Mutations in a nanobody modelled against a Lentibacter AsnC family transcriptional regulator

Target, the regulator or possibly one domain of it: MSDCVFVQLRCKPGTTYKVAEALLLKELHSELYSTSGEWDLLLKVYVPKGEDVGKFVNERLLDVVGIERSLTTLTFKAF

Starting nanobody (VHH): QVQLQESGGGLVQPGGSLTLSCAASGYDDSIVAMGWFRQAPGKENEGVAAIVTDDDSTTYADSVKGRFTISRDNAKDTVYLRMNSLKPEDTAIYYCASLNEDSSGRFYWAYWGQGTQVTVSS

Co-folded model of the target and the binder:
Amino acid sequence: MSDCVFVQLRCKPGTTYKVAEALLLKELHSELYSTSGEWDLLLKVYVPKGEDVGKFVNERLLDVVGIERSLTTLTFKAF
Amino acid sequence: QVQLQESGGGLVQPGGSLTLSCAASGYDDSIVAMGWFRQAPGKENEGVAAIVTDDDSTTYADSVKGRFTISRDNAKDTVYLRMNSLKPEDTAIYYCASLNEDSSGRFYWAYWGQGTQVTVSS
């Protein structure tokens, strides 16, 4: 079973949909939401067991044009 | 509410070209992008190209950059995938799909066509 983490993204102005399509084209079996406030996108990411979470996420974000900042949130328990 | 229908698949020799079409019927204003996926026998579905309906900005998988071009004809509700310099590894069923954003802000591939077979062999 994969572990689940959440990633918030801040995108350059005008690029949110381009960033969204690029992420979803990569066949990430994740949920993706547009959000209000300081962050533009919220991504649910399944990380394969045994993978380094930071490395796994960063490798898949590095080539996506339009991302200014990201924040990865680990989870402890689902209720 | 939307139906997608692919066409243009077929058998082609390596180095050849094909253009796929995806005709949309119906309407859904939550569609924000259109895309092409492909699935080779025994392999997982792979994203190929996508185009944002708002500004026609495009994204391509690394494996097809420089060879494939996605475009739209807004008047005909049709999306195209022009495939040049085809290789045997491009052999797959190609699917058209819509990327939708619902009222909660969730993005998902909502509508899918039935697929069109592309075979690249001598």

The site combines a target helix, bearing Y17, K18, A20, E21, A22, L24 and L25, with target strand residues L32, Y33, S34 and L41. At the start, the binder's CDR2 gathers around target K18 and E21, while CDR3 hydrogen-bonds to the strand backbone and sets F107 against both helix and strand. Numbering is sequential along each chain and follows no antibody scheme. All structures and binding outcomes here are computed rather than measured.

Each round mutates the best design so far, called the reference. Round 1 combines I31V in CDR1 with R106H in CDR3. Binder I31 has no consistent target contact, and R106 rests against target Y33. Carrying both mutations, the predicted complex appears more stable, and this design becomes the reference. Binder H106 still meets target Y33, and V31 stays uninvolved. Elsewhere, binder T59 stops packing against target E21, and binder E44 is no longer near target E27. Relief of that charge repulsion may help, but neither mutation can be credited alone.

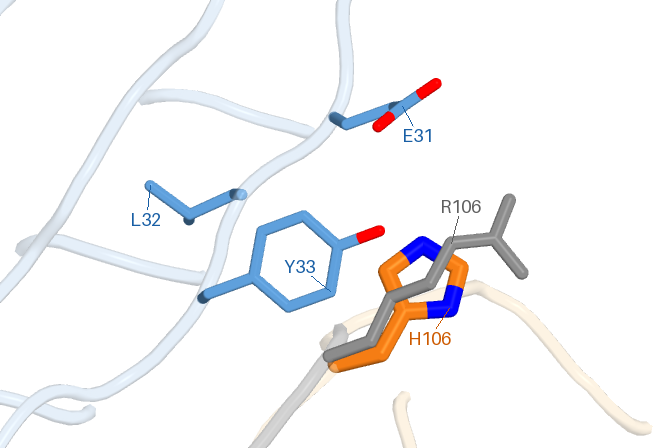
R106H beside target E31, L32 and Y33, with the old side chain gray, the new one orange and target residues blue. These views use one predicted model apiece and draw its polar contacts as dashes; the text counts only contacts that most of the models share.

Round 2 tests F107I. The phenylalanine touches target Y17, A20, L32, Y33, S34 and L41, and its backbone hydrogen-bonds to that of L32. In silico the mutation looks like an upgrade, and it is kept. Isoleucine retains the backbone bond and contacts target A20, L24, L32 and S34. Binder T59 gains a hydrogen bond to target K18, and binder E101 packs against target Y17. A compact, branched hydrophobe may let the neighbouring loops settle better than the ring does.

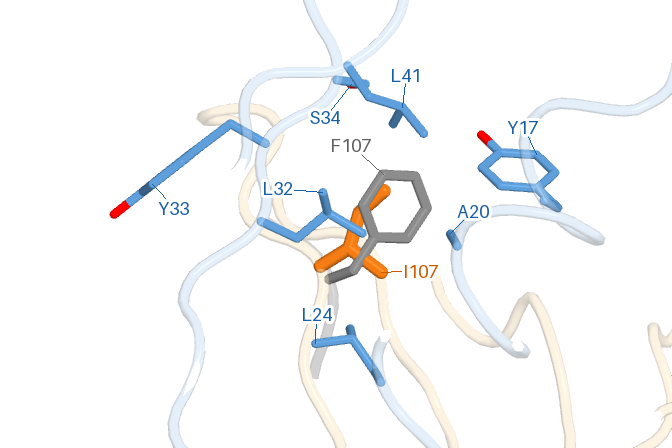
F107I among target Y17, A20, L24, L32, Y33, S34 and L41.

Round 3 makes I107R, replacing the isoleucine that lies against target A20, L24, L32 and S34. The predicted consequence is greatly weakened binding, so I107 stays. No reliable bound arrangement emerges, probably because this largely nonpolar patch cannot compensate for burying a charge.

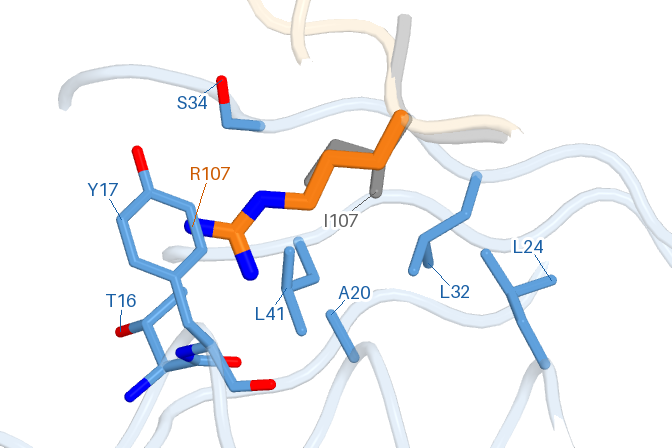
I107R laid onto the earlier pose, near target Y17, A20, L24 and L32.

Round 4 pairs A33S in CDR1 with V52L in CDR2. Both old residues touch target E21, and the valine also meets target Y17 and K18. The pair leaves the binder's modelled hold tighter and joins the reference. Those contacts persist, and both binder S33 and the backbone at L52 add hydrogen bonds to target E21. Binder I107 shifts its packing from target L32 to Y17. Better satisfaction of the glutamate's carboxylate plausibly explains the gain, although the two contributions are not separated.

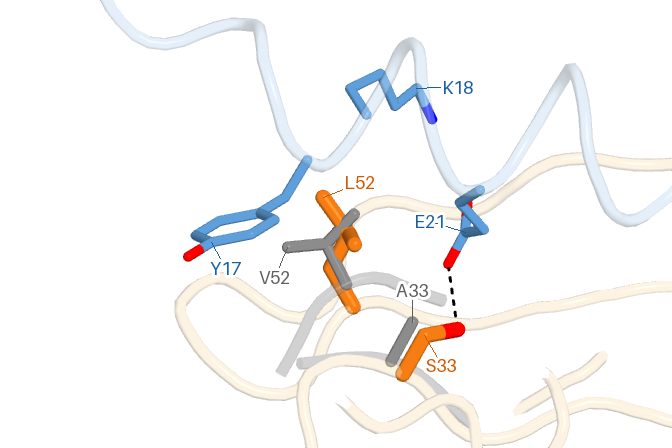
V52L and A33S with target Y17, K18 and E21.

Round 5 introduces Y108R in CDR3, where the tyrosine only grazes target L24. The computed effect on complex formation is negligible, and the reference stands. Arginine is equally peripheral, though binder I107 loses contact with target Y17. This side chain seems to contribute little to the interface.

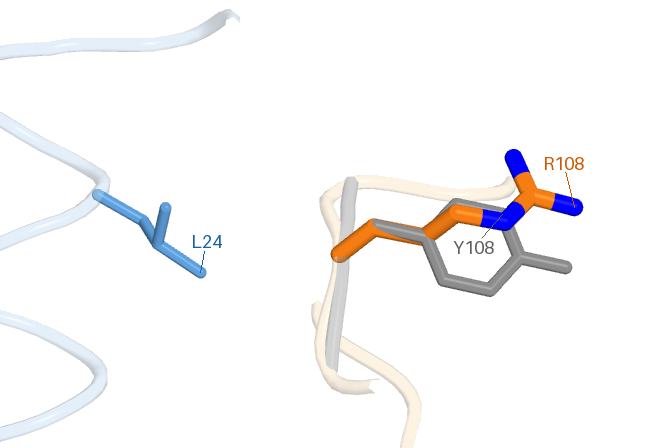
Y108R beside target L24.

Round 6 tries T59Q in CDR2. The threonine hydrogen-bonds to target K18 and E21 and lies against target A22 and L25. Adding the mutation is expected to make binding little different, and it is not kept. Glutamine bonds to target E21 and the K18 backbone and still touches A22, but target L25 loses this contact and binder T58 loses its bond to target K18. Another neutral hydrogen-bonding residue can apparently do much the same job.

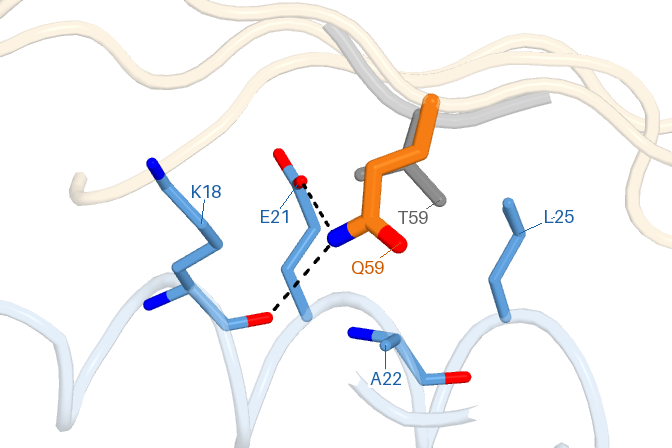
T59Q with target K18, E21, A22 and L25.

Round 7 makes S104G at a CDR3 serine that just brushes target Y33. The modelled complex appears about as stable as the reference, which is retained. Glycine makes the same marginal contact, suggesting that the hydroxyl is dispensable.

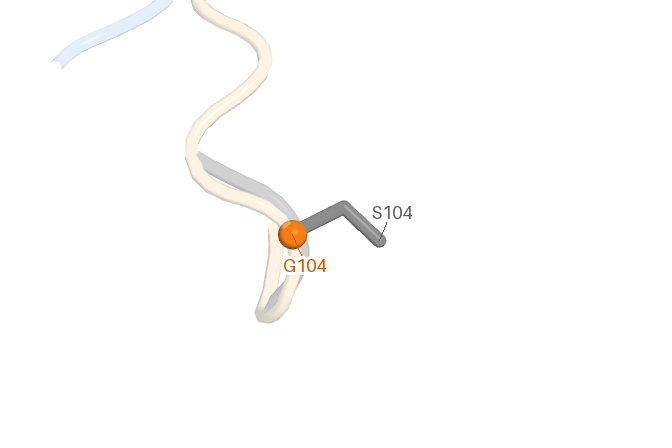
S104G, with no target residue near enough to be drawn.

Round 8 combines S57T in CDR2 with G105P in CDR3. The serine skims target K18, while the glycine shares a backbone hydrogen bond with target S34. By computation the pair looks like a large downgrade, and it is dropped. Threonine packs against target K18 and proline against target S34, but the backbone bond disappears. Binder L99 and I107 gain packing, whereas T59 releases target L25, and binder W109 and W112 release target L28. Proline lacks an amide hydrogen and restricts the backbone, so it may disrupt pairing with the strand, though it is not tested alone.

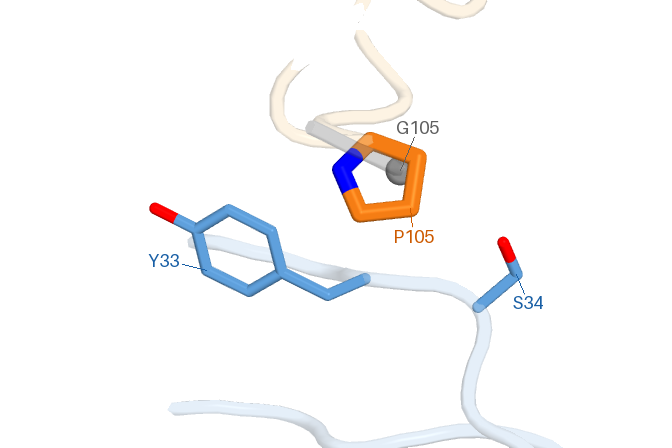
G105P beside target Y33 and S34.

Round 9 joins the reversion S33A to T59R. Both old residues hydrogen-bond to target E21, and the threonine also engages target K18, A22 and L25. The predicted result is much weaker binding, and neither mutation is kept. The binder cannot be placed with confidence. Loss of the serine hydroxyl, a bulky cation beside target K18, or both could be responsible.

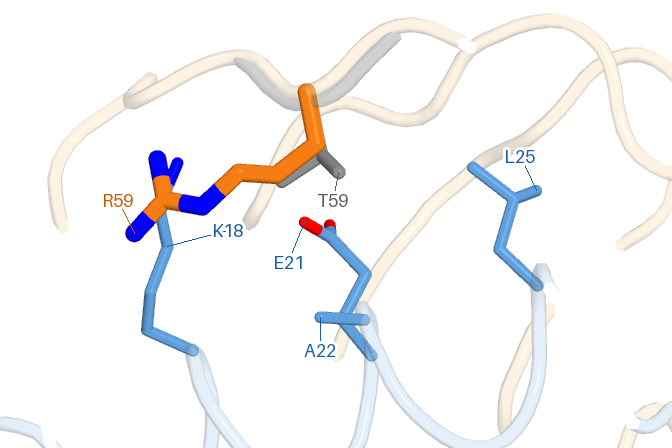
T59R laid onto the earlier pose, with target K18, E21, A22 and L25.

Round 10 tests W109Y in CDR3. The tryptophan hydrogen-bonds to the backbone of target L24 and covers both L24 and the target loop residue L28. The mutation leaves the predicted hold far looser, so W109 remains. Tyrosine keeps only the packing against target L24. Binder F37 and N45 also lose target L28, binder S33 stops packing against target E21, and binder E44 again approaches target E27, while binder L99 and I107 gain packing. The indole probably offers a reach and hydrogen-bond geometry that a phenol cannot match.

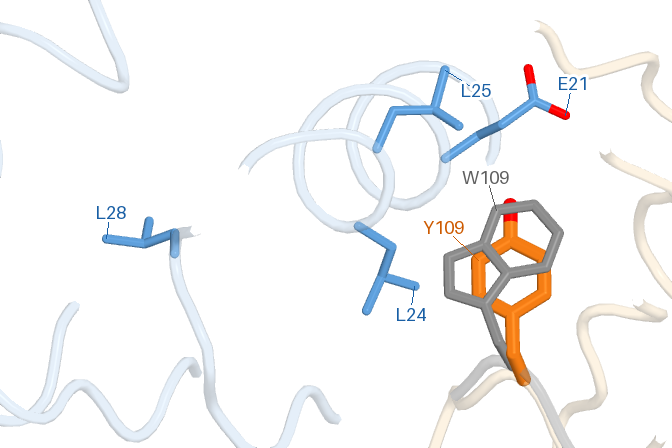
W109Y with target E21, L24, L25 and L28.

Round 11 combines S57R and I107L. The serine lies at the fringe of target K18; the isoleucine contacts target Y17, A20 and L24 and bonds to the L32 backbone. For complex formation the prediction is a large loss, and the pair is discarded. Arginine packs against target K18 and bonds to the backbone of target G14. Leucine keeps the backbone bond and target Y17 but trades A20 and L24 for packing against L32. Binder L99 reaches target L24, while binder W109 and W112 lose target L28. Leucine's different branching may fit the helix poorly, but the arginine could also be costly.

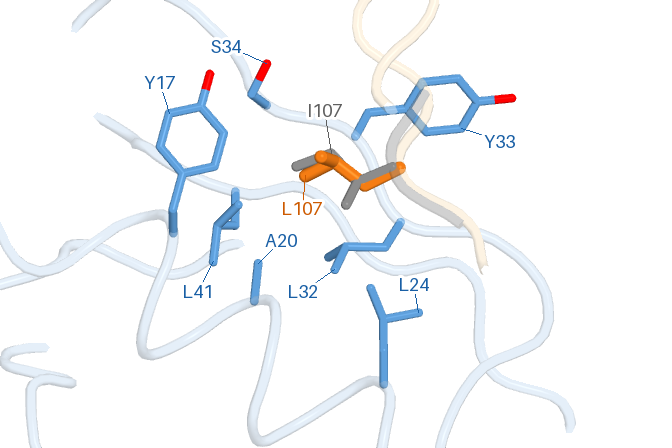
I107L among target Y17, A20, L24 and L32.

Round 12 makes L52W, replacing a leucine that contacts target Y17, K18 and E21. Binding is expected to be about the same, and the reference is unchanged. The binder adopts a different pose, however, with tryptophan against target K55, N58 and E59. The result therefore does not show that the original site accepts so large a ring.

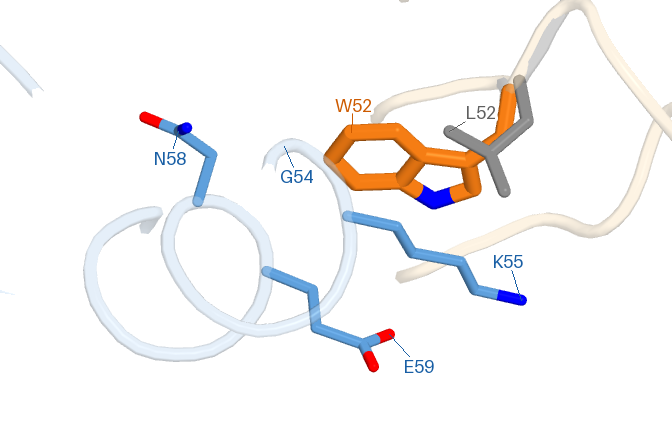
L52W with the old binder laid onto the new pose, near target G54, K55, N58 and E59.

Round 13 pairs L99F with I107V in CDR3. The leucine touches target E21, and the isoleucine target Y17, A20 and L24. With these mutations the predicted complex appears far less stable, and both are set aside. No dependable pose is found. Phenylalanine may crowd the helix, or valine may underfill the nonpolar patch.

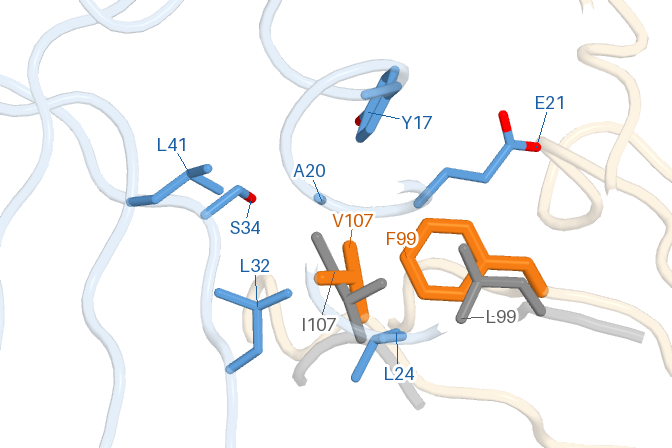
I107V and L99F with target Y17, A20, E21, L24 and L32.

Round 14 tests T59K with G105A. The threonine hydrogen-bonds to target K18 and E21, and the glycine to the backbone of target S34. Checked in silico, this looks like a severe downgrade and is not carried forward. The binder's placement is uncertain. Lysine might be repelled by target K18, and alanine might hinder the loop's approach to the strand, but their effects cannot be told apart.

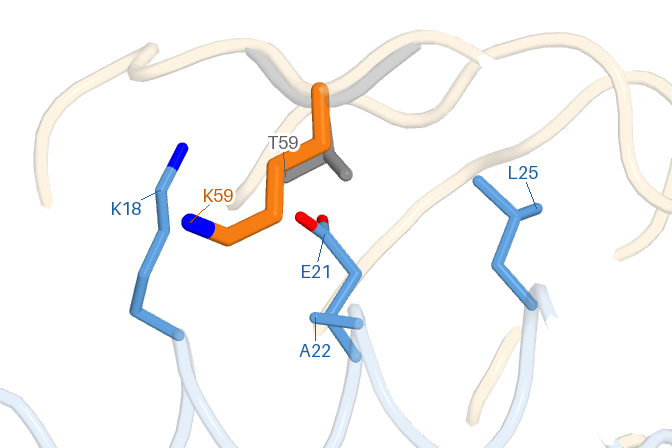
T59K laid onto the earlier pose, with target K18, E21, A22 and L25.

Round 15 combines T58S and Y108S. The threonine makes a backbone hydrogen bond to target K18, and the tyrosine scarcely reaches target L24. The computed consequence is roughly preserved binding, and the reference stays. Binder S58 has no persistent contact, S108 remains marginal, and I107 shifts from target Y17 to L32. Neither original side chain seems essential.

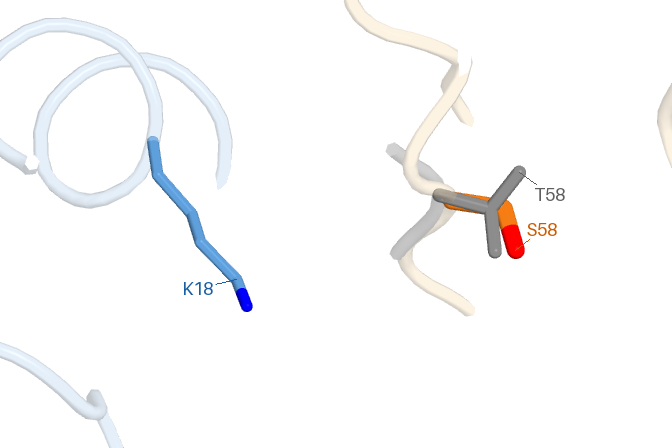
T58S beside target K18.

Round 16 introduces S57Y at the serine grazing target K18. It leaves the modelled hold much as it was and is not adopted. Tyrosine packs against that lysine, and binder L99 and I107 gain packing, but binder T58 and T59 lose their hydrogen bonds to target K18. These changes may cancel.

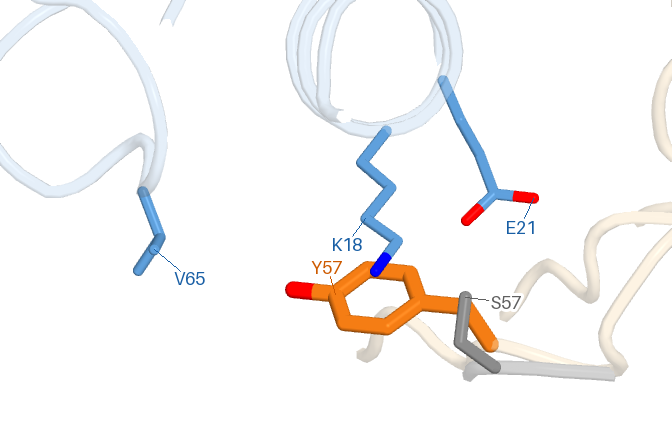
S57Y with target K18, E21 and V65.

Round 17 makes L52K, at the leucine that lies across target Y17, K18 and E21 and makes a backbone hydrogen bond to E21. Adding it is predicted to make binding far weaker, so L52 is retained. The model yields no trustworthy pose. Although target E21 might attract a lysine, lost nonpolar packing and repulsion from target K18 probably matter more.

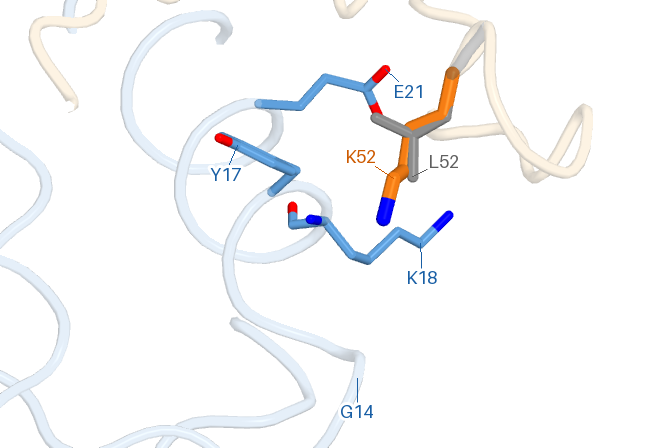
L52K laid onto the earlier pose, with target G14, Y17, K18 and E21.

The best design overall comes from round 4, carries I31V, A33S, V52L, R106H and F107I, and is predicted to bind far better than the starting nanobody.

Its sequence: QVQLQESGGGLVQPGGSLTLSCAASGYDDSVVSMGWFRQAPGKENEGVAAILTDDDSTTYADSVKGRFTISRDNAKDTVYLRMNSLKPEDTAIYYCASLNEDSSGHIYWAYWGQGTQVTVSS

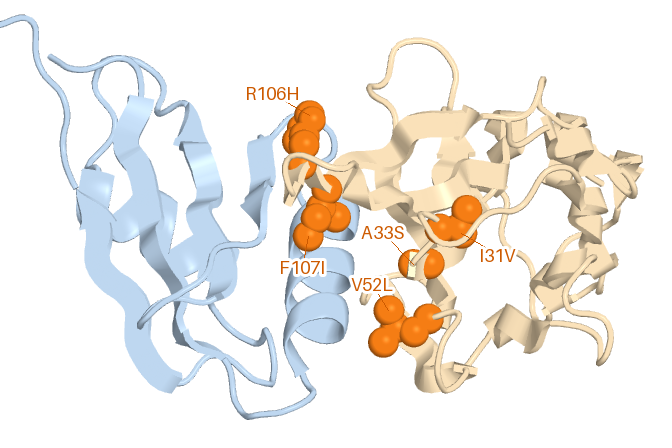
The whole final complex, target pale blue and binder pale orange, with side chains that differ from the start as orange spheres.

Along the target helix, the predictions favor neutral hydrogen-bonding partners for E21 and K18. The binder supplies these through serine at 33, threonine or glutamine at 59, and the CDR2 backbone, with leucine at 52 providing nonpolar packing. In CDR3 they favor isoleucine at 107 against target Y17, A20 and L24, and tryptophan at 109 against target L24 and L28, where binder framework residues F37, N45 and W112 join in around L28. Binder G105 and I107 pair with the target strand through their backbones, and binder E101 hydrogen-bonds to target Y17 and S34.

Binder positions 57, 58, 104 and 108 accept some substitutions without predicted benefit. The predictions argue most directly against a positive charge at 52 or 107 and against tyrosine at 109. On the less certain evidence of paired mutations, they also discourage a positive charge at 59, replacing glycine at 105, enlarging 99, and assuming that leucine or valine can stand in for isoleucine at 107.